Mutations in a nanobody designed against a bacterial VOC domain-containing protein

The starting design was a nanobody (VHH) that lay against its target, a bacterial VOC domain-containing protein, using all three CDRs and part of its framework. The structures were computed, and every change in binding described here was predicted rather than measured. Residues are numbered sequentially along each chain, not by an antibody scheme.

Target sequence: MAIVLDHTVLPARDHEGSARFFAEVMGLRYEGPDRHFAPVRVNSALTLDFIRSEQPIEGHHLAFRVDDAEFAGILRRLQAKSIPYGDDPRTPDNLKTSHPLAAQGLYFVDPNGHLFEVMTNP

Starting design: QVQLVESGGGLVQPGGSLRLSCAASGFTFSDSIMSWVRQAPGEGFEWVSSISRSGTTLDGDSAKGRFTTSRDDAKNTLYLQMSNLQPEDTGVYYCATIIEISEYHYRVSWGQGTQVTVSS

The two are predicted to dock like this:
Amino acid sequence: MAIVLDHTVLPARDHEGSARFFAEVMGLRYEGPDRHFAPVRVNSALTLDFIRSEQPIEGHHLAFRVDDAEFAGILRRLQAKSIPYGDDPRTPDNLKTSHPLAAQGLYFVDPNGHLFEVMTNP
Amino acid sequence: QVQLVESGGGLVQPGGSLRLSCAASGFTFSDSIMSWVRQAPGEGFEWVSSISRSGTTLDGDSAKGRFTTSRDDAKNTLYLQMSNLQPEDTGVYYCATIIEISEYHYRVSWGQGTQVTVSS
Repeated sequence: MAIVLDHTVLPARDHEGSARFFAEVMGLRYEGPDRHFAPVRVNSALTLDFIRSEQPIEGHHLAFRVDDAEFAGILRRLQAKSIPYGDDPRTPDNLKTSHPLAAQGLYFVDPNGHLFEVMTNP
Repeated sequence: QVQLVESGGGLVQPGGSLRLSCAASGFTFSDSIMSWVRQAPGEGFEWVSSISRSGTTLDGDSAKGRFTTSRDDAKNTLYLQMSNLQPEDTGVYYCATIIEISEYHYRVSWGQGTQVTVSS
């Protein structure tokens, strides 16, 4: 039996707005709140639970492996929505899509300071 | 302490123009990524435009070539020139700064916003 990450909680200034933002960029669905959470189902195993925080938010970092079609879609939506992206965790605004361990990769920062990384297979 | 103060909002008729400013302090302005973000009543946030540390802009589909974003690093000020405004552009416009805390960690700080109302 393997240990599986079932869910993780992400603090958000506006939890439903953050869930919609993440879902739209990533090509996922946000279907409304569940009690205190704004959940986004990432895949068959993982849910991201956005929760409203009145406190200052320390941004989290999450990295996602995607296929080429998913990557292209994510990139297109970032560009259409004027969301900065880049190929390095220190320059998420250089508009490049290289990655040292993948054929392509990018970073973007969400409204709360969460740094999301998206990368394809080598 | 990070402070962002937006100004220049107001009431304007359809087809009109406004110039928004965001005065920034409490951080190294030239090291930050800056964005204009708006929110209509009852809606989520919409990124209007972003400008990199090097001055490269990304404009969203909603701007459709009507908005010009610029930064003046010497004055610690971000600008949004809006033209041909439509009722759909009504909302509170926020200045947001993306600040690196450490290599993989960021914080986003927001101003209080300035109201833009497009109505006849």

In CDR3, Tyr106 rested on target Pro92, Val109, Gly113 and Leu115, hydrogen-bonded to the backbone of target Pro89, and paired its main chain with that of target Gly59. Binder Tyr104 lay against target His61, Pro89 and Leu115. Binder Glu100 and Arg53 formed salt bridges with target Arg90 and Asp93, respectively, while framework residues Trp47 and Trp110 met target Pro111. Each mutant was built on the best design so far, the incumbent, and compared with it.

Mutating Ser50 to Thr and Tyr106 to Ser made the modelled interaction much weaker. In CDR2, Thr50 kept the contacts with target Ser82 and Pro84. Ser106, however, traded all of the tyrosine's contacts for a main-chain hydrogen bond with target Gly113, and binder Glu100 lost its salt bridge. Serine was probably too small to cover this largely nonpolar patch.

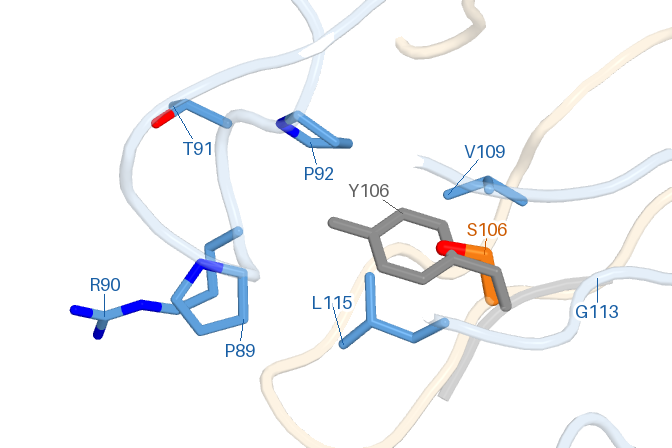
Tyr106 to Ser near target Pro89, Pro92, Val109 and Leu115, with the old side chain gray, the new one orange and target residues blue. Each close-up shows one of several predicted models, with close polar atoms joined by dashes; the text counts only contacts that most of the models share.

With Ile33 to Val and Tyr106 to Thr, the modelled interaction weakened greatly. Ile33 of CDR1 had touched target Pro84, Pro92 and Asp93. Both mutations removed nonpolar bulk from the interface, but the mutant could not be placed reliably on the target, so its contacts were unknown.

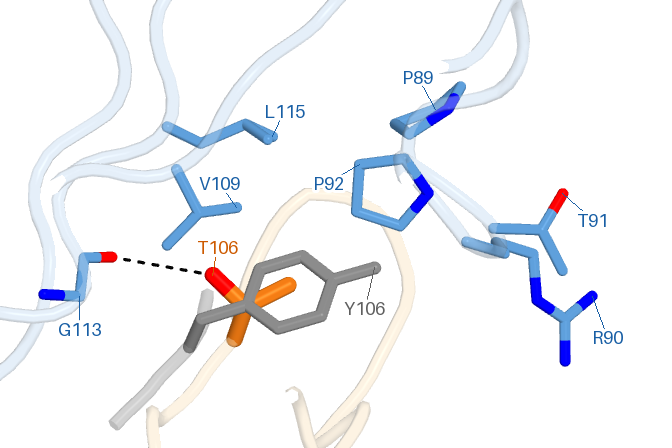
Tyr106 to Thr beside target Pro89, Pro92, Val109 and Leu115.

Arg53 to His, paired with His105 to Leu, gave a weaker modelled interaction. In CDR2, His53 made no lasting contact, giving up the bonds to target Asp93 and the Arg90 backbone. In CDR3, Leu105 only grazed target Gly59, its side chain unable to replace the histidine's hydrogen bond. Either loss could have contributed.

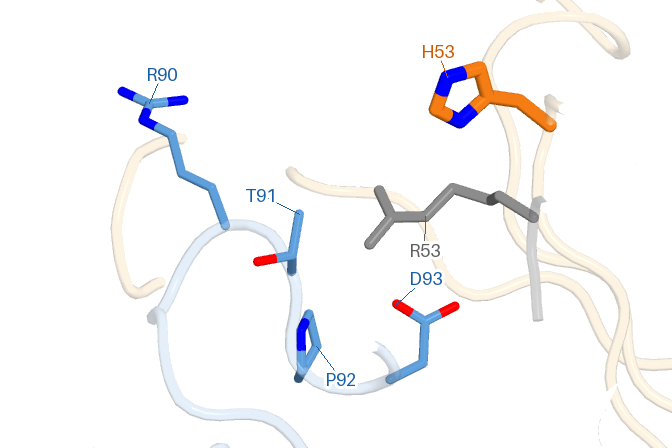
Arg53 to His with target Arg90, Thr91, Pro92 and Asp93.

When Tyr104 was changed to Asp and Tyr106 to Val, the modelled interaction became far weaker. No dependable binding geometry emerged. Both rings had helped cover target Leu115 and its surroundings, a surface that a short acid and a small branched side chain presumably suited poorly.

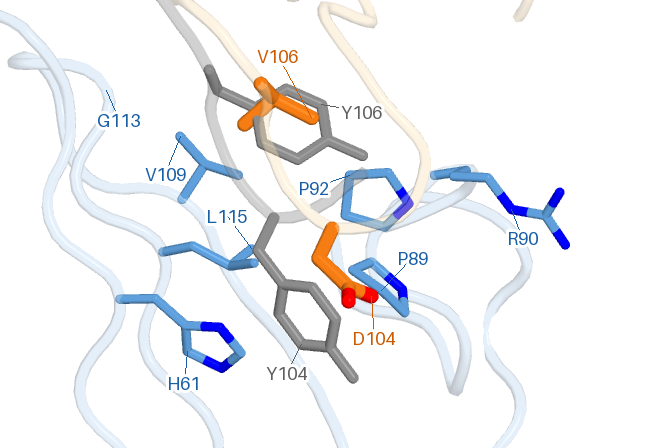
Tyr104 to Asp and Tyr106 to Val near target His61, Pro89, Val109 and Leu115.

Leu58 to Thr with Glu103 to Val weakened the modelled interaction. In CDR2, Thr58 exchanged packing against target Ser82 for a main-chain hydrogen bond to it, and reached target Leu95. In CDR3, Val103 stayed on target Arg90 but left Pro89. Removing an acid beside that arginine may have been costly, although the contacts offered no clear explanation.

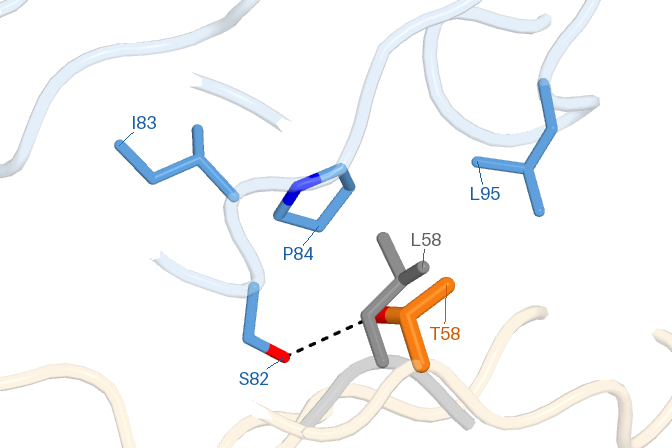
Leu58 to Thr beside target Ser82, Ile83, Pro84 and Leu95.

A mutant carrying Arg53 to Ser and Tyr106 to Asn had a weaker modelled interaction than the incumbent. Ser53 no longer engaged target Arg90 or Asp93. Asn106 preserved the main-chain bond with target Gly59 but none of the ring's packing. A new salt bridge from binder Glu103 to target Arg90 evidently did not make up the difference.

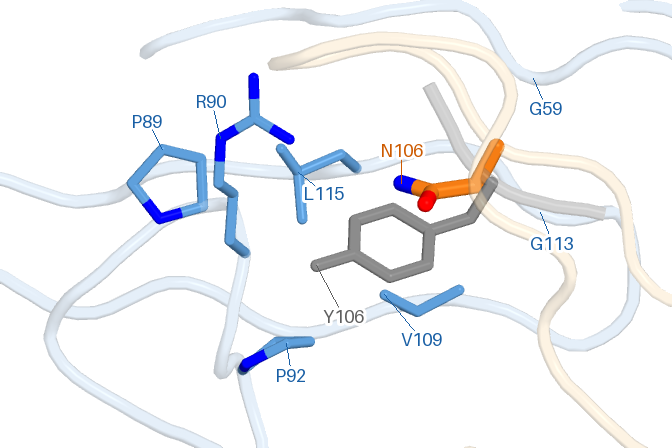
Tyr106 to Asn with target Gly59, Pro89, Pro92 and Val109.

Changing Tyr104 to Arg and Tyr106 to Lys left the modelled interaction much weaker. The nanobody had no well-defined position on the target. Flexible cations were probably poor substitutes for rings that had lain on target Pro89, Pro92 and Leu115, especially with the positive target Arg90 nearby.

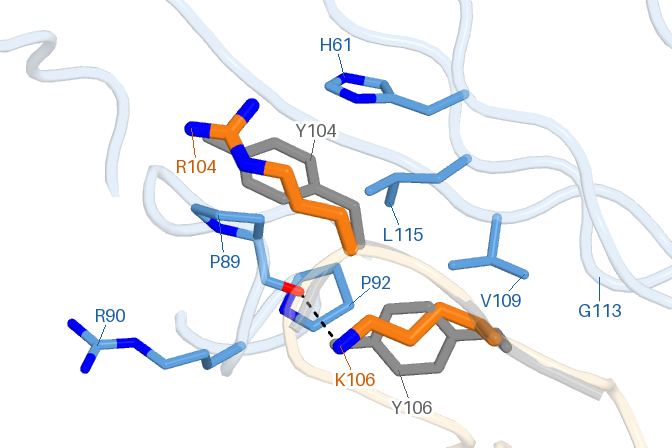
Tyr104 to Arg and Tyr106 to Lys near target His61, Pro89, Arg90 and Leu115.

After Ser52 to Ala and Tyr106 to Leu, the modelled interaction was far weaker. Ala52 in CDR2 scarcely reached target Asp93, which the serine had rested against. Leu106 merely skimmed the tyrosine's former partners, and binder Arg53 lost its bond to the target Arg90 backbone. Hydrophobicity alone seemed insufficient at position 106.

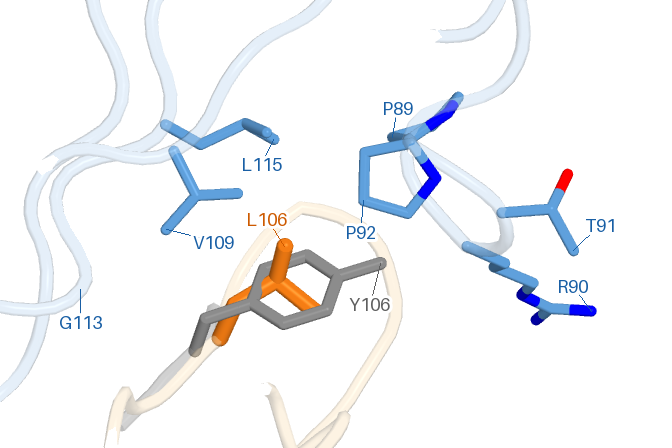
Tyr106 to Leu beside target Pro89, Pro92, Val109 and Leu115.

Combining Leu58 to Gln with Tyr106 to Leu sharply weakened the modelled interaction. Leu58 had leaned on target Ser82, but this complex was too uncertain to show what either new residue did. Loss of the tyrosine was a plausible cause, though inseparable from the effect of the glutamine.

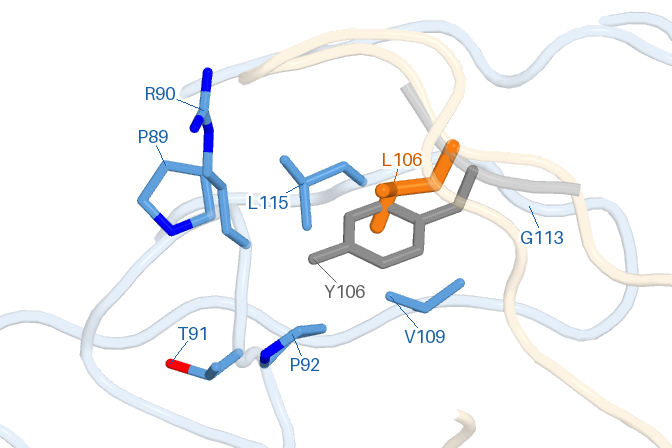
Tyr106 to Leu with target Pro89 through Pro92, Val109, Gly113 and Leu115.

Mutating Ser54 to Glu and Glu100 to Arg made the modelled interaction stronger, and this mutant became the incumbent. Position 54 in CDR2 had no persistent target contact before or after. In CDR3, Arg100 lay against target Arg90 in place of the salt bridge, while binder Asp61 and Glu103 parted from target Ala80 and Pro89, respectively. Arginines can stack despite their like charges, but these contacts did not explain the gain, and neither mutation could be credited alone.

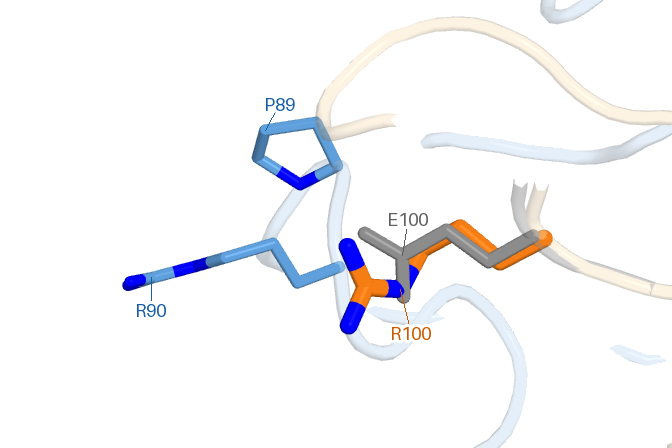
Glu100 to Arg next to target Pro89 and Arg90.

Arg100 to Tyr with Tyr106 to Leu produced a weaker modelled interaction than the new incumbent. Tyr100 stayed against target Arg90 and hydrogen-bonded to the Pro89 backbone, as binder Tyr106 had. Leu106 held on to target Gly59, Val109, Gly113 and Leu115 but lost Pro89 and Pro92, and binder Arg53 lost its salt bridge. The new tyrosine may have partly stood in for the old one.

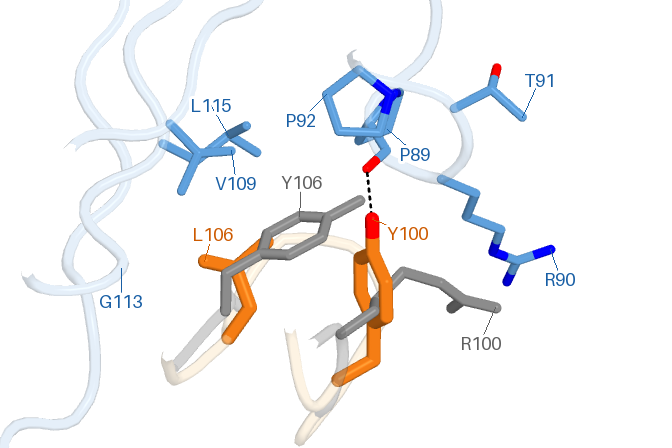
Arg100 to Tyr and Tyr106 to Leu near target Pro89, Arg90, Pro92 and Val109.

With Leu58 to Thr and Tyr106 to Phe, the modelled interaction grew much weaker. Thr58 retained target Ser82 but lost Ile83, which the leucine touched in this incumbent. Phe106 still covered target Pro92, Val109 and Leu115, yet the hydrogen bonds to target Pro89 and Gly59 were gone. This suggested that the tyrosine hydroxyl helped seat the residue, although Thr58 had also appeared in an earlier unfavorable mutant.

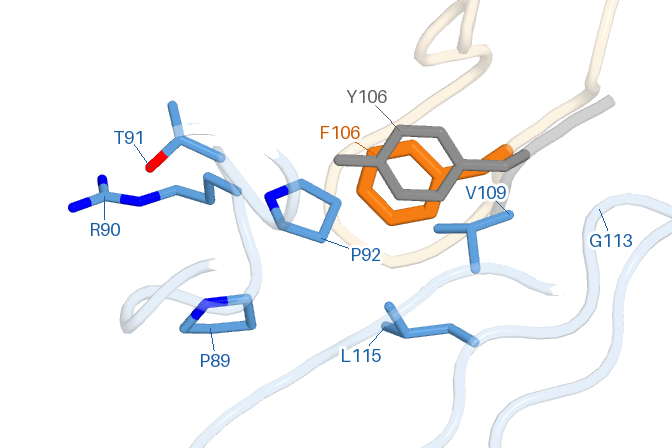
Tyr106 to Phe beside target Pro89, Arg90, Pro92, Val109 and Leu115.

Arg53 to His together with Tyr104 to Asn greatly weakened the modelled interaction. His53 again let go of target Arg90 and Asp93, and Asn104 only brushed target His61, Pro89 and Leu115. Binder Tyr106 also lost its main-chain bond with target Gly59, hinting that the ring at 104 helped position the rest of CDR3.

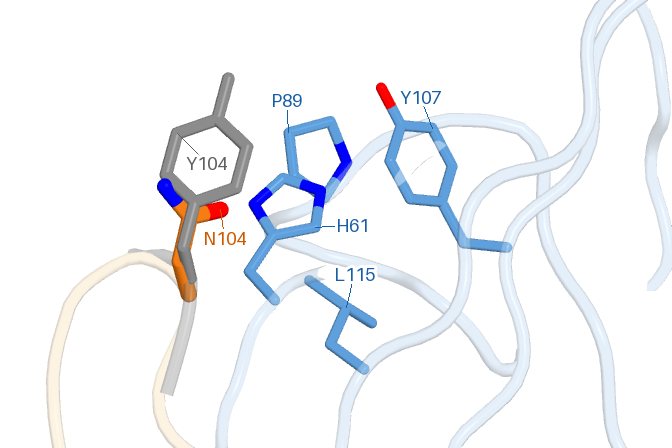
Tyr104 to Asn with target His61, Pro89, Tyr107 and Leu115.

When Ser52 and Arg53 were each changed to Thr, the modelled interaction strengthened, and both mutations were carried forward. Thr52 remained against target Asp93. Thr53 gave up the salt bridge and the bond to target Arg90, but hydrogen-bonded to Asp93 through both main chain and side chain. Binder Leu58 also gained contact with target Pro84. Because serine at 53 had not engaged the aspartate, threonine's branched shape or the accompanying mutations may have made the difference.

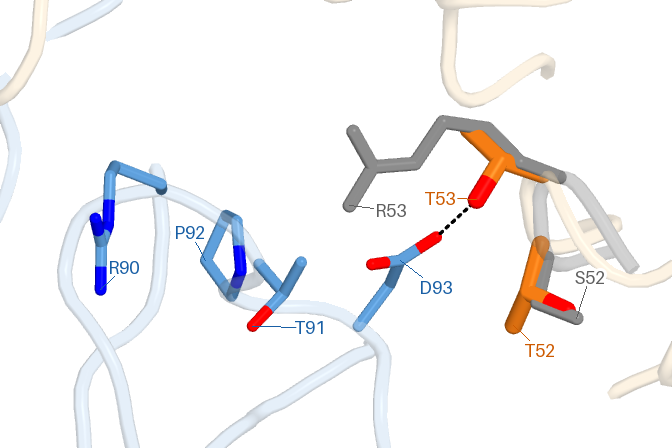
Ser52 to Thr and Arg53 to Thr near target Arg90 through Asp93.

Met34 to Leu with Ile98 to Thr yielded a stronger modelled interaction, and the mutant replaced the incumbent. Position 34 in CDR1 had no regular contact with the target in either form, and Thr98 in CDR3 met target Val109 as the isoleucine had. The contacts left this gain unexplained.

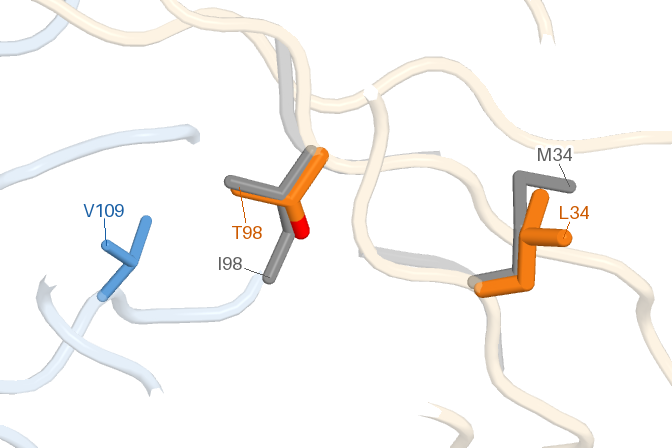
Met34 to Leu and Ile98 to Thr, shown with target Val109.

That mutant was the best design overall, carrying Met34 to Leu, Ser52 to Thr, Arg53 to Thr, Ser54 to Glu, Ile98 to Thr and Glu100 to Arg. Its modelled interaction was far stronger than that of the starting design, and its interface was predicted with confidence.

Final design: QVQLVESGGGLVQPGGSLRLSCAASGFTFSDSILSWVRQAPGEGFEWVSSITTEGTTLDGDSAKGRFTTSRDDAKNTLYLQMSNLQPEDTGVYYCATTIRISEYHYRVSWGQGTQVTVSS

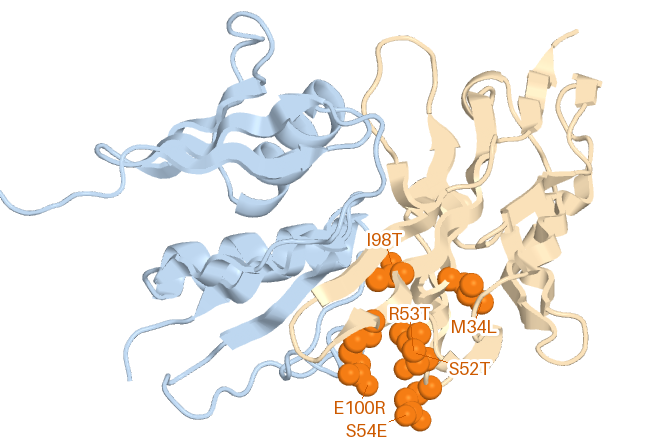
The final complex, with the target pale blue, the binder pale orange and side chains that differ from the start as orange spheres.

For this target, the predictions favored tyrosine at binder position 106, with its ring on target Pro92, Val109 and Leu115 and its hydroxyl bonded to the Pro89 and Arg90 backbone. They also favored binder Tyr104 against target His61, Pro89 and Leu115. Every mutant that replaced either tyrosine had weaker predicted binding, though each carried a second mutation. At binder position 53 they preferred a side chain that bonded to target Asp93, best met by threonine alongside Thr52, while position 100 needed no salt bridge to target Arg90. Binder Trp47, Val108 and Trp110 covered target Pro111 but were never varied. The predictions argued against small, aliphatic or charged residues in place of the tyrosines, phenylalanine at 106, histidine at 53 and, less clearly, polar replacements for binder Leu58.